# Fitting a minibinder to a bacterial peroxiredoxin

The starting design is a helical, 87-residue minibinder that lays its third helix against a bacterial thioredoxin-dependent peroxiredoxin. All structures and outcomes here are computed predictions, plausible but untested by experiment.

Target: MAISLKEGDKAIDFTLPVSENESVSLKDFKGKNVILYFYPKDNTPGCTTQAKNFRDHMLKFKELNTEIIGVSKDDLKSHGKFSGEHCLPFRIASDYESDVCEQYGVWEQKSFMGRKYMGITRSTFLIDKEGTIRKIWPEVSVKTHIDEVLKEIKKL

Starting binder: EEDDEETEEEKRENKRLLRRFLRWLKRKGLSESEKTLYKNFLRFLMENGYDDAADYAYIMYKEDPKRFMRKFIRVFREVVEEEARRQ

Computed backbone of the complex, before any changes:
């Protein structure tokens, strides 16, 4: 794991597009908790399940004053299809032309069944209302993740 | 179309995963046939928390299904034969 950020560090600010005409910056969410999660690729089985799990718990996140931002290296066209197909009510931001994944240390060489490739390690950063990282999941297990995230937000 | 270079440790890890998959197929009473193997492998990976492996198997299959299936079937058959010899 190449993540060098620690609990207590200020989250690295960024500006990434979420659509052709809109971008999001992390600093725009001061005053709210942020779940910043990095995922391998749109429409894959694990990434789809993870996104649906966040979607299905959006009311709980809203009650906890928490915003969700997903990040991948997919382009905006791919994100638009992925978000539309699954009715995702949160922002997914494109790192296609930027290096936010690299800055967060989640862009790594992977190996599977004799193939090597660059990919995102599924990771989540819980960022508090002041922009401070309160929890890092450096390798997310999708099945248990929502419960773990909700428990940590309630500690804030 | 040739396999990428693999370390001996990577080969052992691949076989360990596929042995778990074979045992899972048997517990579920599911077919070991090539026609259903990819679909059942993705199901196995997701049910057992191998989220990243499921994602990358999906990506590789979509990119070049014939190349992926040749490697996958070859290693799976080796595992089936190895497990049969142990009985």
């Amino acid at each position: 794991m190449a993540i060098s950020l620690k609990e207590g560090d200020k989250a690295i600010d960024f500006t990434l597009p979420v659509s052709e005409n809109e971008s999001v910056s992390l600093k725009d969410f001061k005053g709210k908790n942020v779940i910043l999660y990095f995922y391998p690729k749109d429409n894959t089985p694990g990434c789809t399940t993870q996104a649906k799990n966040f979607r299905d718990h959006m009311l709980k996140f809203k009650e906890l004053n928490t915003e969700i931002i997903g990040v991948s290296k997919d382009d905006l066209k791919s994100h638009g299809k992925f978000s539309g197909e699954h009715c995702l009510p949160f922002r997914i931001a494109s790192d296609y032309e930027s290096d936010v994944c690299e800055q967060y240390g989640v862009w790594e060489q992977k190996s599977f069944m004799g193939r090597k490739y660059m990919g995102i390690t599924r990771s989540t950063f819980l960022i508090d209302k002041e922009g401070t990282i309160r929890k890092i999941w450096p390798e997310v297990s999708v099945k248990t993740h929502i419960d773990e995230v909700l428990k940590e937000i309630k500690k804030l | 179309e040739e396999d990428d270079e693999e370390t001996e440790e990577e080969k052992r890890e691949n076989k360990r995963l596929l042995r778990r998959f074979l045992r899972w197929l048997k517990r579920k009473g599911l077919s070991e046939s090539e026609k259903t193997l990819y679909k059942n492998f993705l199901r196995f990976l997701m049910e057992n928390g191998y989220d990243d492996a499921a994602d990358y198997a999906y990506i590789m299959y979509k990119e070049d299904p014939k190349r992926f299936m040749r490697k996958f079937i070859r290693v799976f058959r080796e595992v089936v034969e190895e497990e049969a010899r142990r009985q």

From helix 3, binder D55 hydrogen-bonds to target T44 and G46 and forms a salt bridge with target R122. Binder F41, A53, A57 and M60 gather around target F112, while the binder's acidic N-terminal loop meets target G114.

Each mutant is built from and compared with the reference, the best design so far. Residues belong to the binder unless marked as the target's.

## E32I + A53Y + M60A

What comes of these three mutations? Predicted affinity is about unchanged. Y53 touches target F112 as alanine did, and position 32 stays outside the interface. A60 gives up methionine's packing against target F112, R115 and Y117, so those contacts may be dispensable or compensated for.

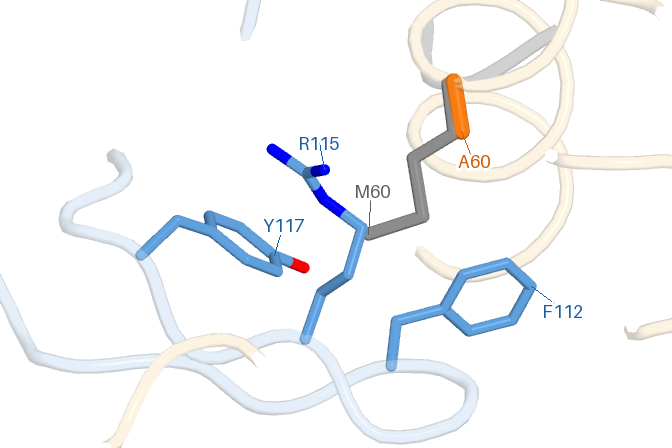
M60A beside target F112, R115 and Y117, with the old side chain gray, the new one orange and target residues blue. In every panel, a dashed line is a polar contact in that particular model; only those that persist from model to model count as bonds in the text.

## E6R + M46N + A54P

How does this combination fare? It scores far below the reference and cannot be placed reliably. E6 had hydrogen-bonded to the backbone of target G114, and M46 had rested against target P45 and G46. Charge reversal, reduced hydrophobic packing or a proline disturbing helix 3 could each be responsible.

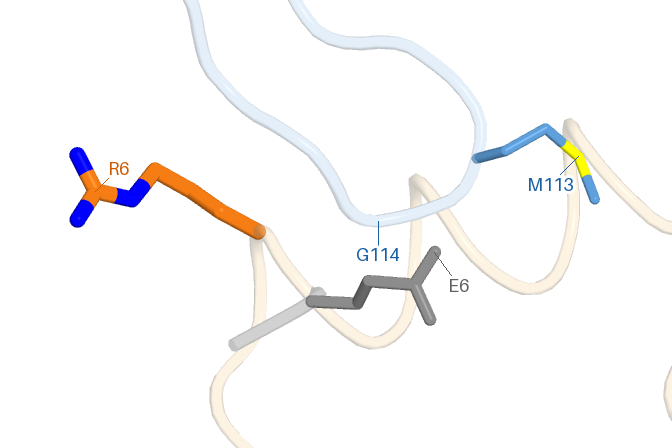
E6R, laid onto the earlier pose, near target M113 and G114.

## N14H + F41K + F68H

What if polar residues replace two phenylalanines, alongside N14H? Predicted affinity falls sharply, and the binder's position becomes uncertain. N14 had touched target M113, while F41 and, marginally, F68 met target F112. Lysine probably suits that nonpolar patch poorly, though its effect is not isolated.

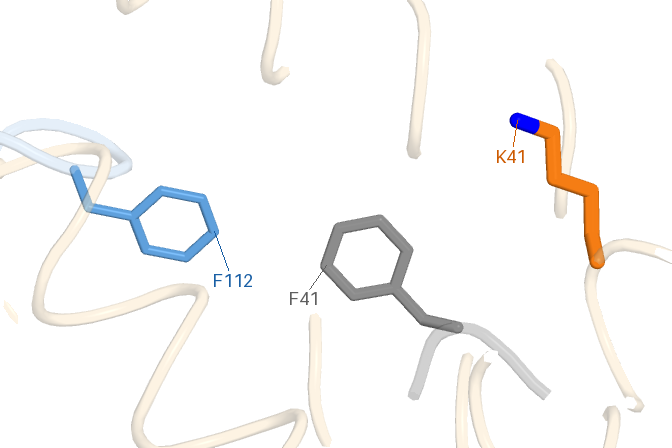
F41K, superimposed on the earlier pose, beside target F112.

## D51Y + D55F + Y56R

How does helix 3 take these mutations? The predicted loss is large, with no dependable binding arrangement. D51 had bonded to the backbone of target V142, and Y56 had packed against target P40 and Y117. Phenylalanine cannot reproduce D55's hydrogen bonds or salt bridge, which is one plausible cause.

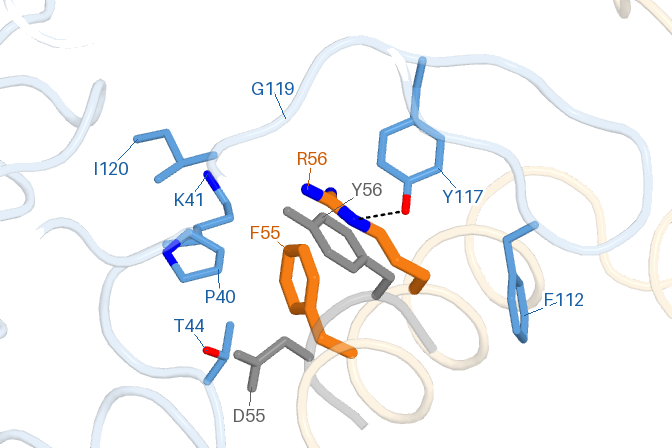
D55F and Y56R among target P40, T44, Y117 and I120.

## A53Y + F72L + R74K

What happens when A53Y accompanies two helix 4 mutations? The mutant is predicted to boost binding and becomes the reference, carrying all three forward. L72 packs against target M113, which phenylalanine only grazed. Y53 still meets target F112, and position 74 makes no lasting contact. F68 also settles against target M113, and E5 gains a backbone hydrogen bond to target K116. Snugger packing around the methionine may contribute.

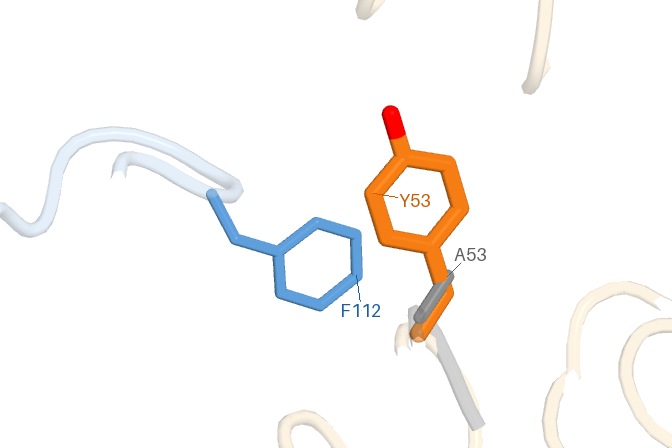
A53Y next to target F112.

## D55L + M60W + K71M

What does a more hydrophobic interface bring? Here it brings a large predicted loss. L55 touches target P40 and T44 but forfeits aspartate's bonds to target T44, G46, C47 and R122, suggesting that packing cannot replace this polar network. Of methionine's partners, W60 keeps only target R115, and M71 scarcely reaches target M113.

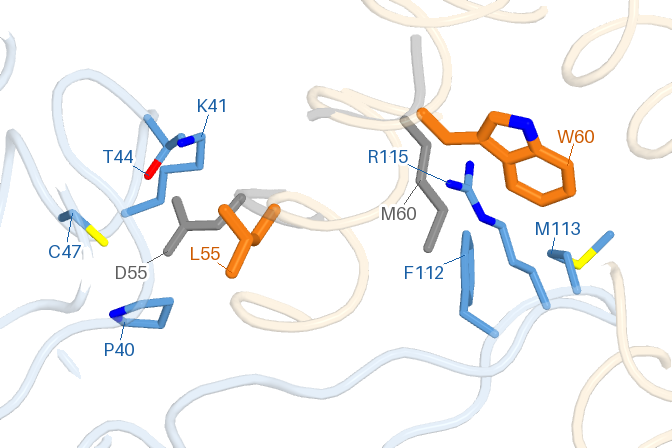
D55L and M60W with target P40, T44, C47, F112 and R115.

## E5D + L18I + L72E

Where does this trio score? It lands far below the reference. I18 and E72 both retain contact with target M113, and E72 adds a salt bridge to target R115. However, positions 4 and 5 lose their hydrogen bonds to the target. The loosened loop, or a charge beside nonpolar methionine, may outweigh the new bridge.

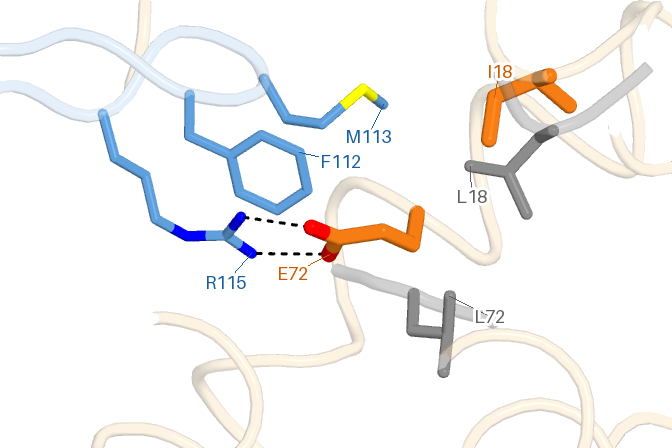
L72E and L18I near target F112, M113 and R115.

## D3S + R67G + F68W

What follows from trimming two side chains and enlarging another? Predicted affinity falls. G67 removes a positive charge near target R115, and W68 reaches target F112 as well as M113. Yet S3 only brushes target G114, and D4 loses its bonds to target G114 and K116, possibly costing more than helix 4 gains.

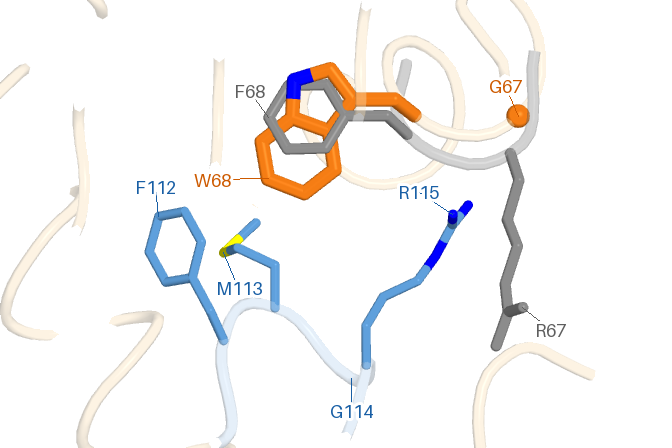
F68W and R67G beside target F112, M113 and R115.

## E5D + N14D + Y53N

How do two new aspartates and an asparagine perform? They yield a predicted gain, and all three enter the new reference. D14 keeps asparagine's packing against target M113 and adds a hydrogen bond to its backbone, a plausible benefit since carboxylates are good acceptors. D5 preserves the bond to target K116. N53 still touches target F112, now joined by L17.

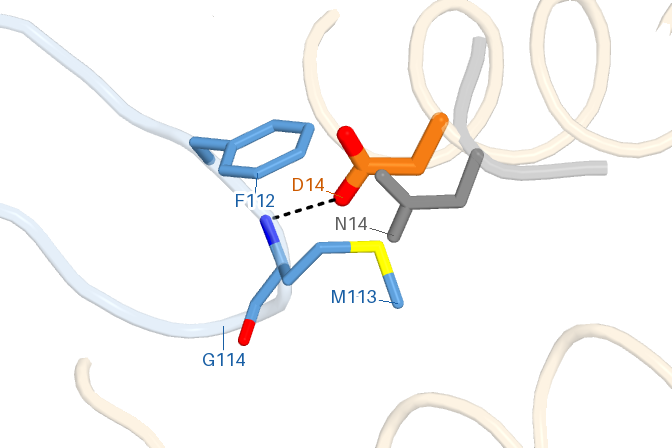
N14D alongside target F112, M113 and G114.

## D55F + A57F + K71E

What do two phenylalanines and a charge reversal do? They are predicted to diminish binding greatly, leaving no trustworthy placement. F55 again removes the carboxylate that paired with target R122. F57 might crowd target F112, which alanine lightly touched, and E71 replaces a lysine that lay against target M113.

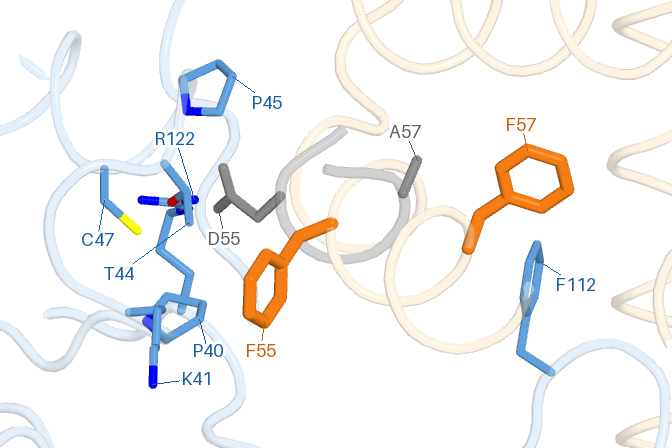
D55F and A57F with target T44, C47, F112 and R122.

## D4H + E6D + L17A

How does the N-terminal region respond to these mutations? Predicted affinity falls steeply. D4 and E6 had bonded to the backbone of target G114, and L17 had packed against target F112. None of their replacements holds a steady contact, and D14 loses its bond to target M113, suggesting that this whole edge loosens.

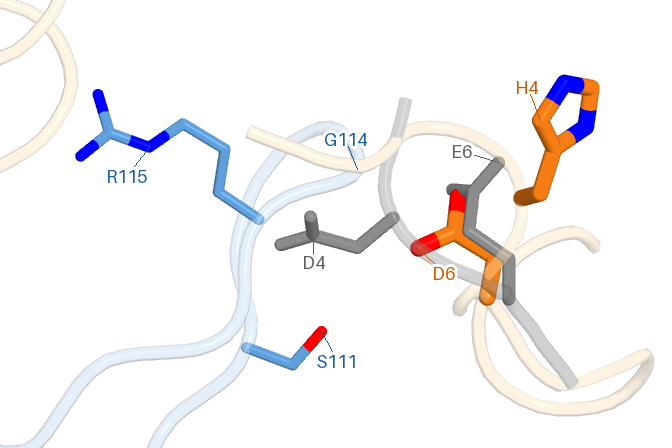
D4H and E6D near target S111, G114 and R115, with the old binder laid onto the new pose.

## D4E + D51G + N53R

What is the effect of this set? The mutant scores far below the reference. E4 loses aspartate's bonds to target G114 and K116, and G51 gives up the hydrogen bond and packing with target V142. R53 maintains contact with target F112. Releasing two separate attachments may explain the result.

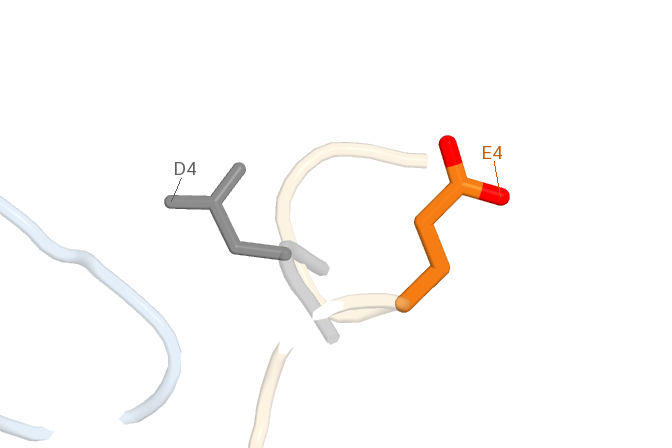
D4E, with the old binder laid onto the new pose and no target residue close enough to draw.

## D4N + E10D + D52E

Do three conservative mutations shift the prediction? The mutant scores about level, so the reference stays. N4 loses aspartate's backbone bonds and merely skims target G114. D10 keeps the salt bridge to target K116 and adds a hydrogen bond to target S111, while E52 switches its bridge from target R122 to target K110. These contacts may offset the looser loop.

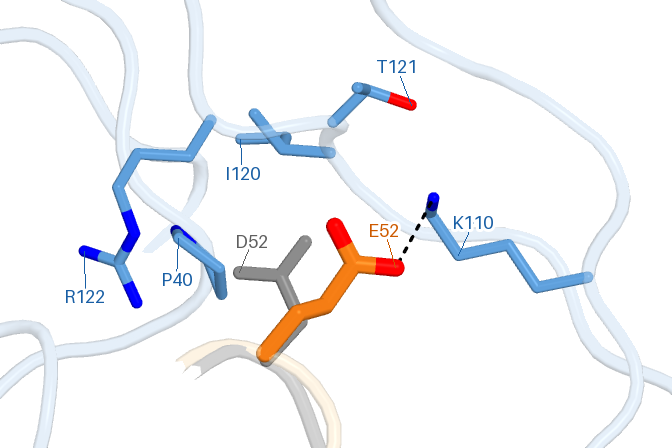
D52E near target K110, I120 and R122.

## D4Q + I59Y + R67N

And with glutamine at position 4, plus I59Y and R67N? A large predicted loss follows. Q4 touches target K116 without aspartate's hydrogen bonds, and D3 and D5 lose contacts too. Y59 keeps target K41 but loses target T44, while N67 leaves target R115. The cost may be spread across these sites.

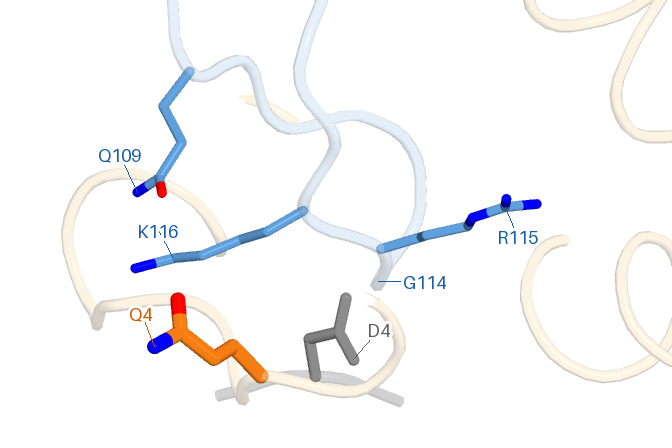
D4Q with target G114, R115 and K116.

## D4E + E10G + A57L

How does D4E do in different company? Predicted affinity again falls a long way. E4 disengages, and G10 loses glutamate's packing with target S111 and salt bridge to target K116; glycine may also destabilize helix 1. L57 meets target F112 more fully than alanine did, but L17 loses that contact and D55 loses its bond to target C47.

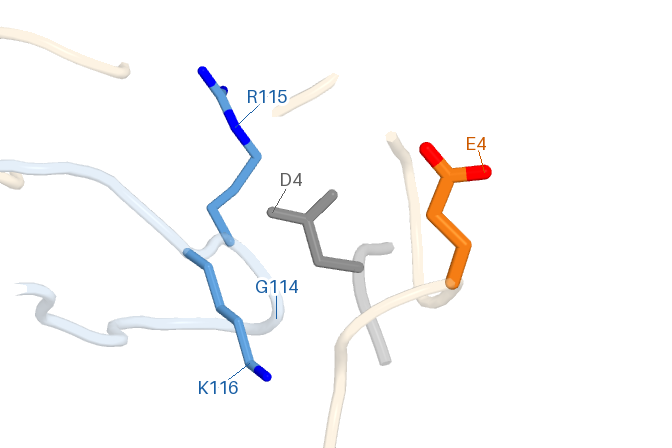
D4E shown with target G114, R115 and K116.

## E6D + E10D + N53Y

What if two acids shorten and tyrosine returns at position 53? The mutant scores below the reference. D6 and D10 each add a hydrogen bond to target S111, and Y53 stays against target F112. Meanwhile D3 slips off target G114 and D4 loses its backbone bonds, apparently an unfavorable exchange.

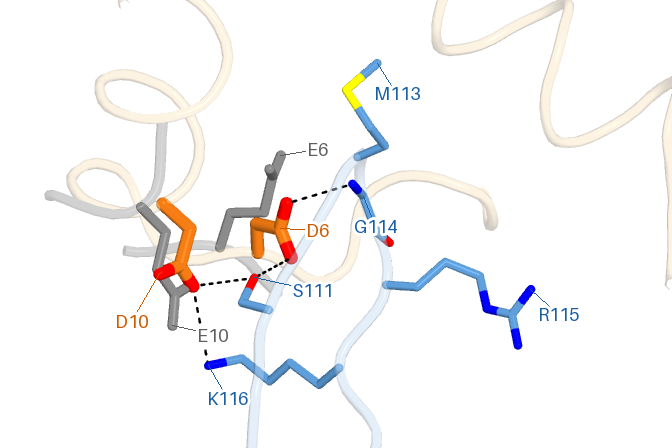
E6D and E10D near target S111, G114 and K116.

## E6D + Y38F + K74R

What does E6D do alongside two mutations outside the interface? Together they are predicted to diminish binding. D6 keeps its bond to target G114 and adds one to target S111, but D3 and D4 again lose contacts. The shorter acid may pull the loop out of position, although indirect effects from positions 38 and 74 remain possible.

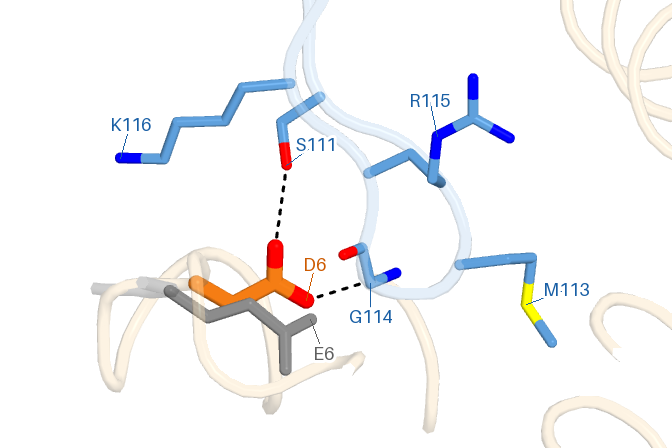
E6D beside target S111, G114 and K116.

## E5D + N14D + A53N + F72L + R74K

The best design overall is the E5D + N14D + Y53N mutant, which inherits F72L and R74K. It scores far above the starting design, and its interface is predicted with confidence.

Final binder: EEDDDETEEEKREDKRLLRRFLRWLKRKGLSESEKTLYKNFLRFLMENGYDDNADYAYIMYKEDPKRFMRKLIKVFREVVEEEARRQ

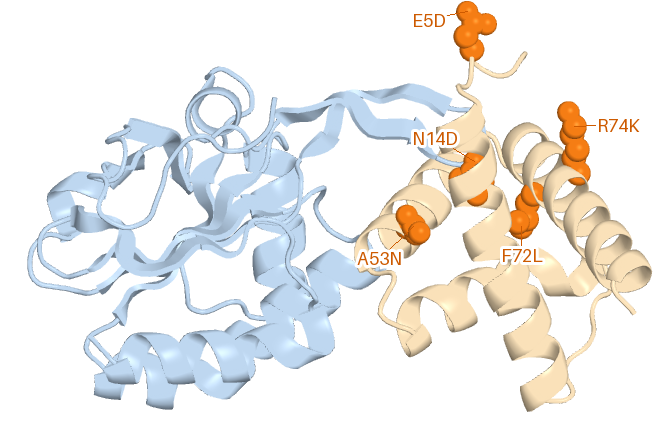
The final complex, with the target pale blue, the binder pale orange and side chains that differ from the start as orange spheres.

## What this target wants from a binder

Because mutations come in groups, preferences at single positions are inferences. The predictions favor aspartate at position 55, bonding to target T44, G46, C47 and R122. Every mutant with a hydrophobic residue there shows a large predicted loss. Nearby, Y56, Y58 and I59 supply aromatic and aliphatic packing, and D51 holds target V142.

Around target F112 and M113, the predictions favor nonpolar side chains such as L17, F41, F68 and L72, with D14 bonding to the target backbone. Position 53 reaches target F112 with every side chain tried, so it need not be aromatic.

Along target S111 to K116, they favor the acidic set D4, D5, E6 and E10, which provides backbone hydrogen bonds and a salt bridge. Length seems to matter as well as charge, since every mutant containing D4E or E6D scores below its reference. The predictions argue against charges at positions 41 and 72, proline or glycine in the contacting helices, and loosening the N-terminal loop without compensating contacts.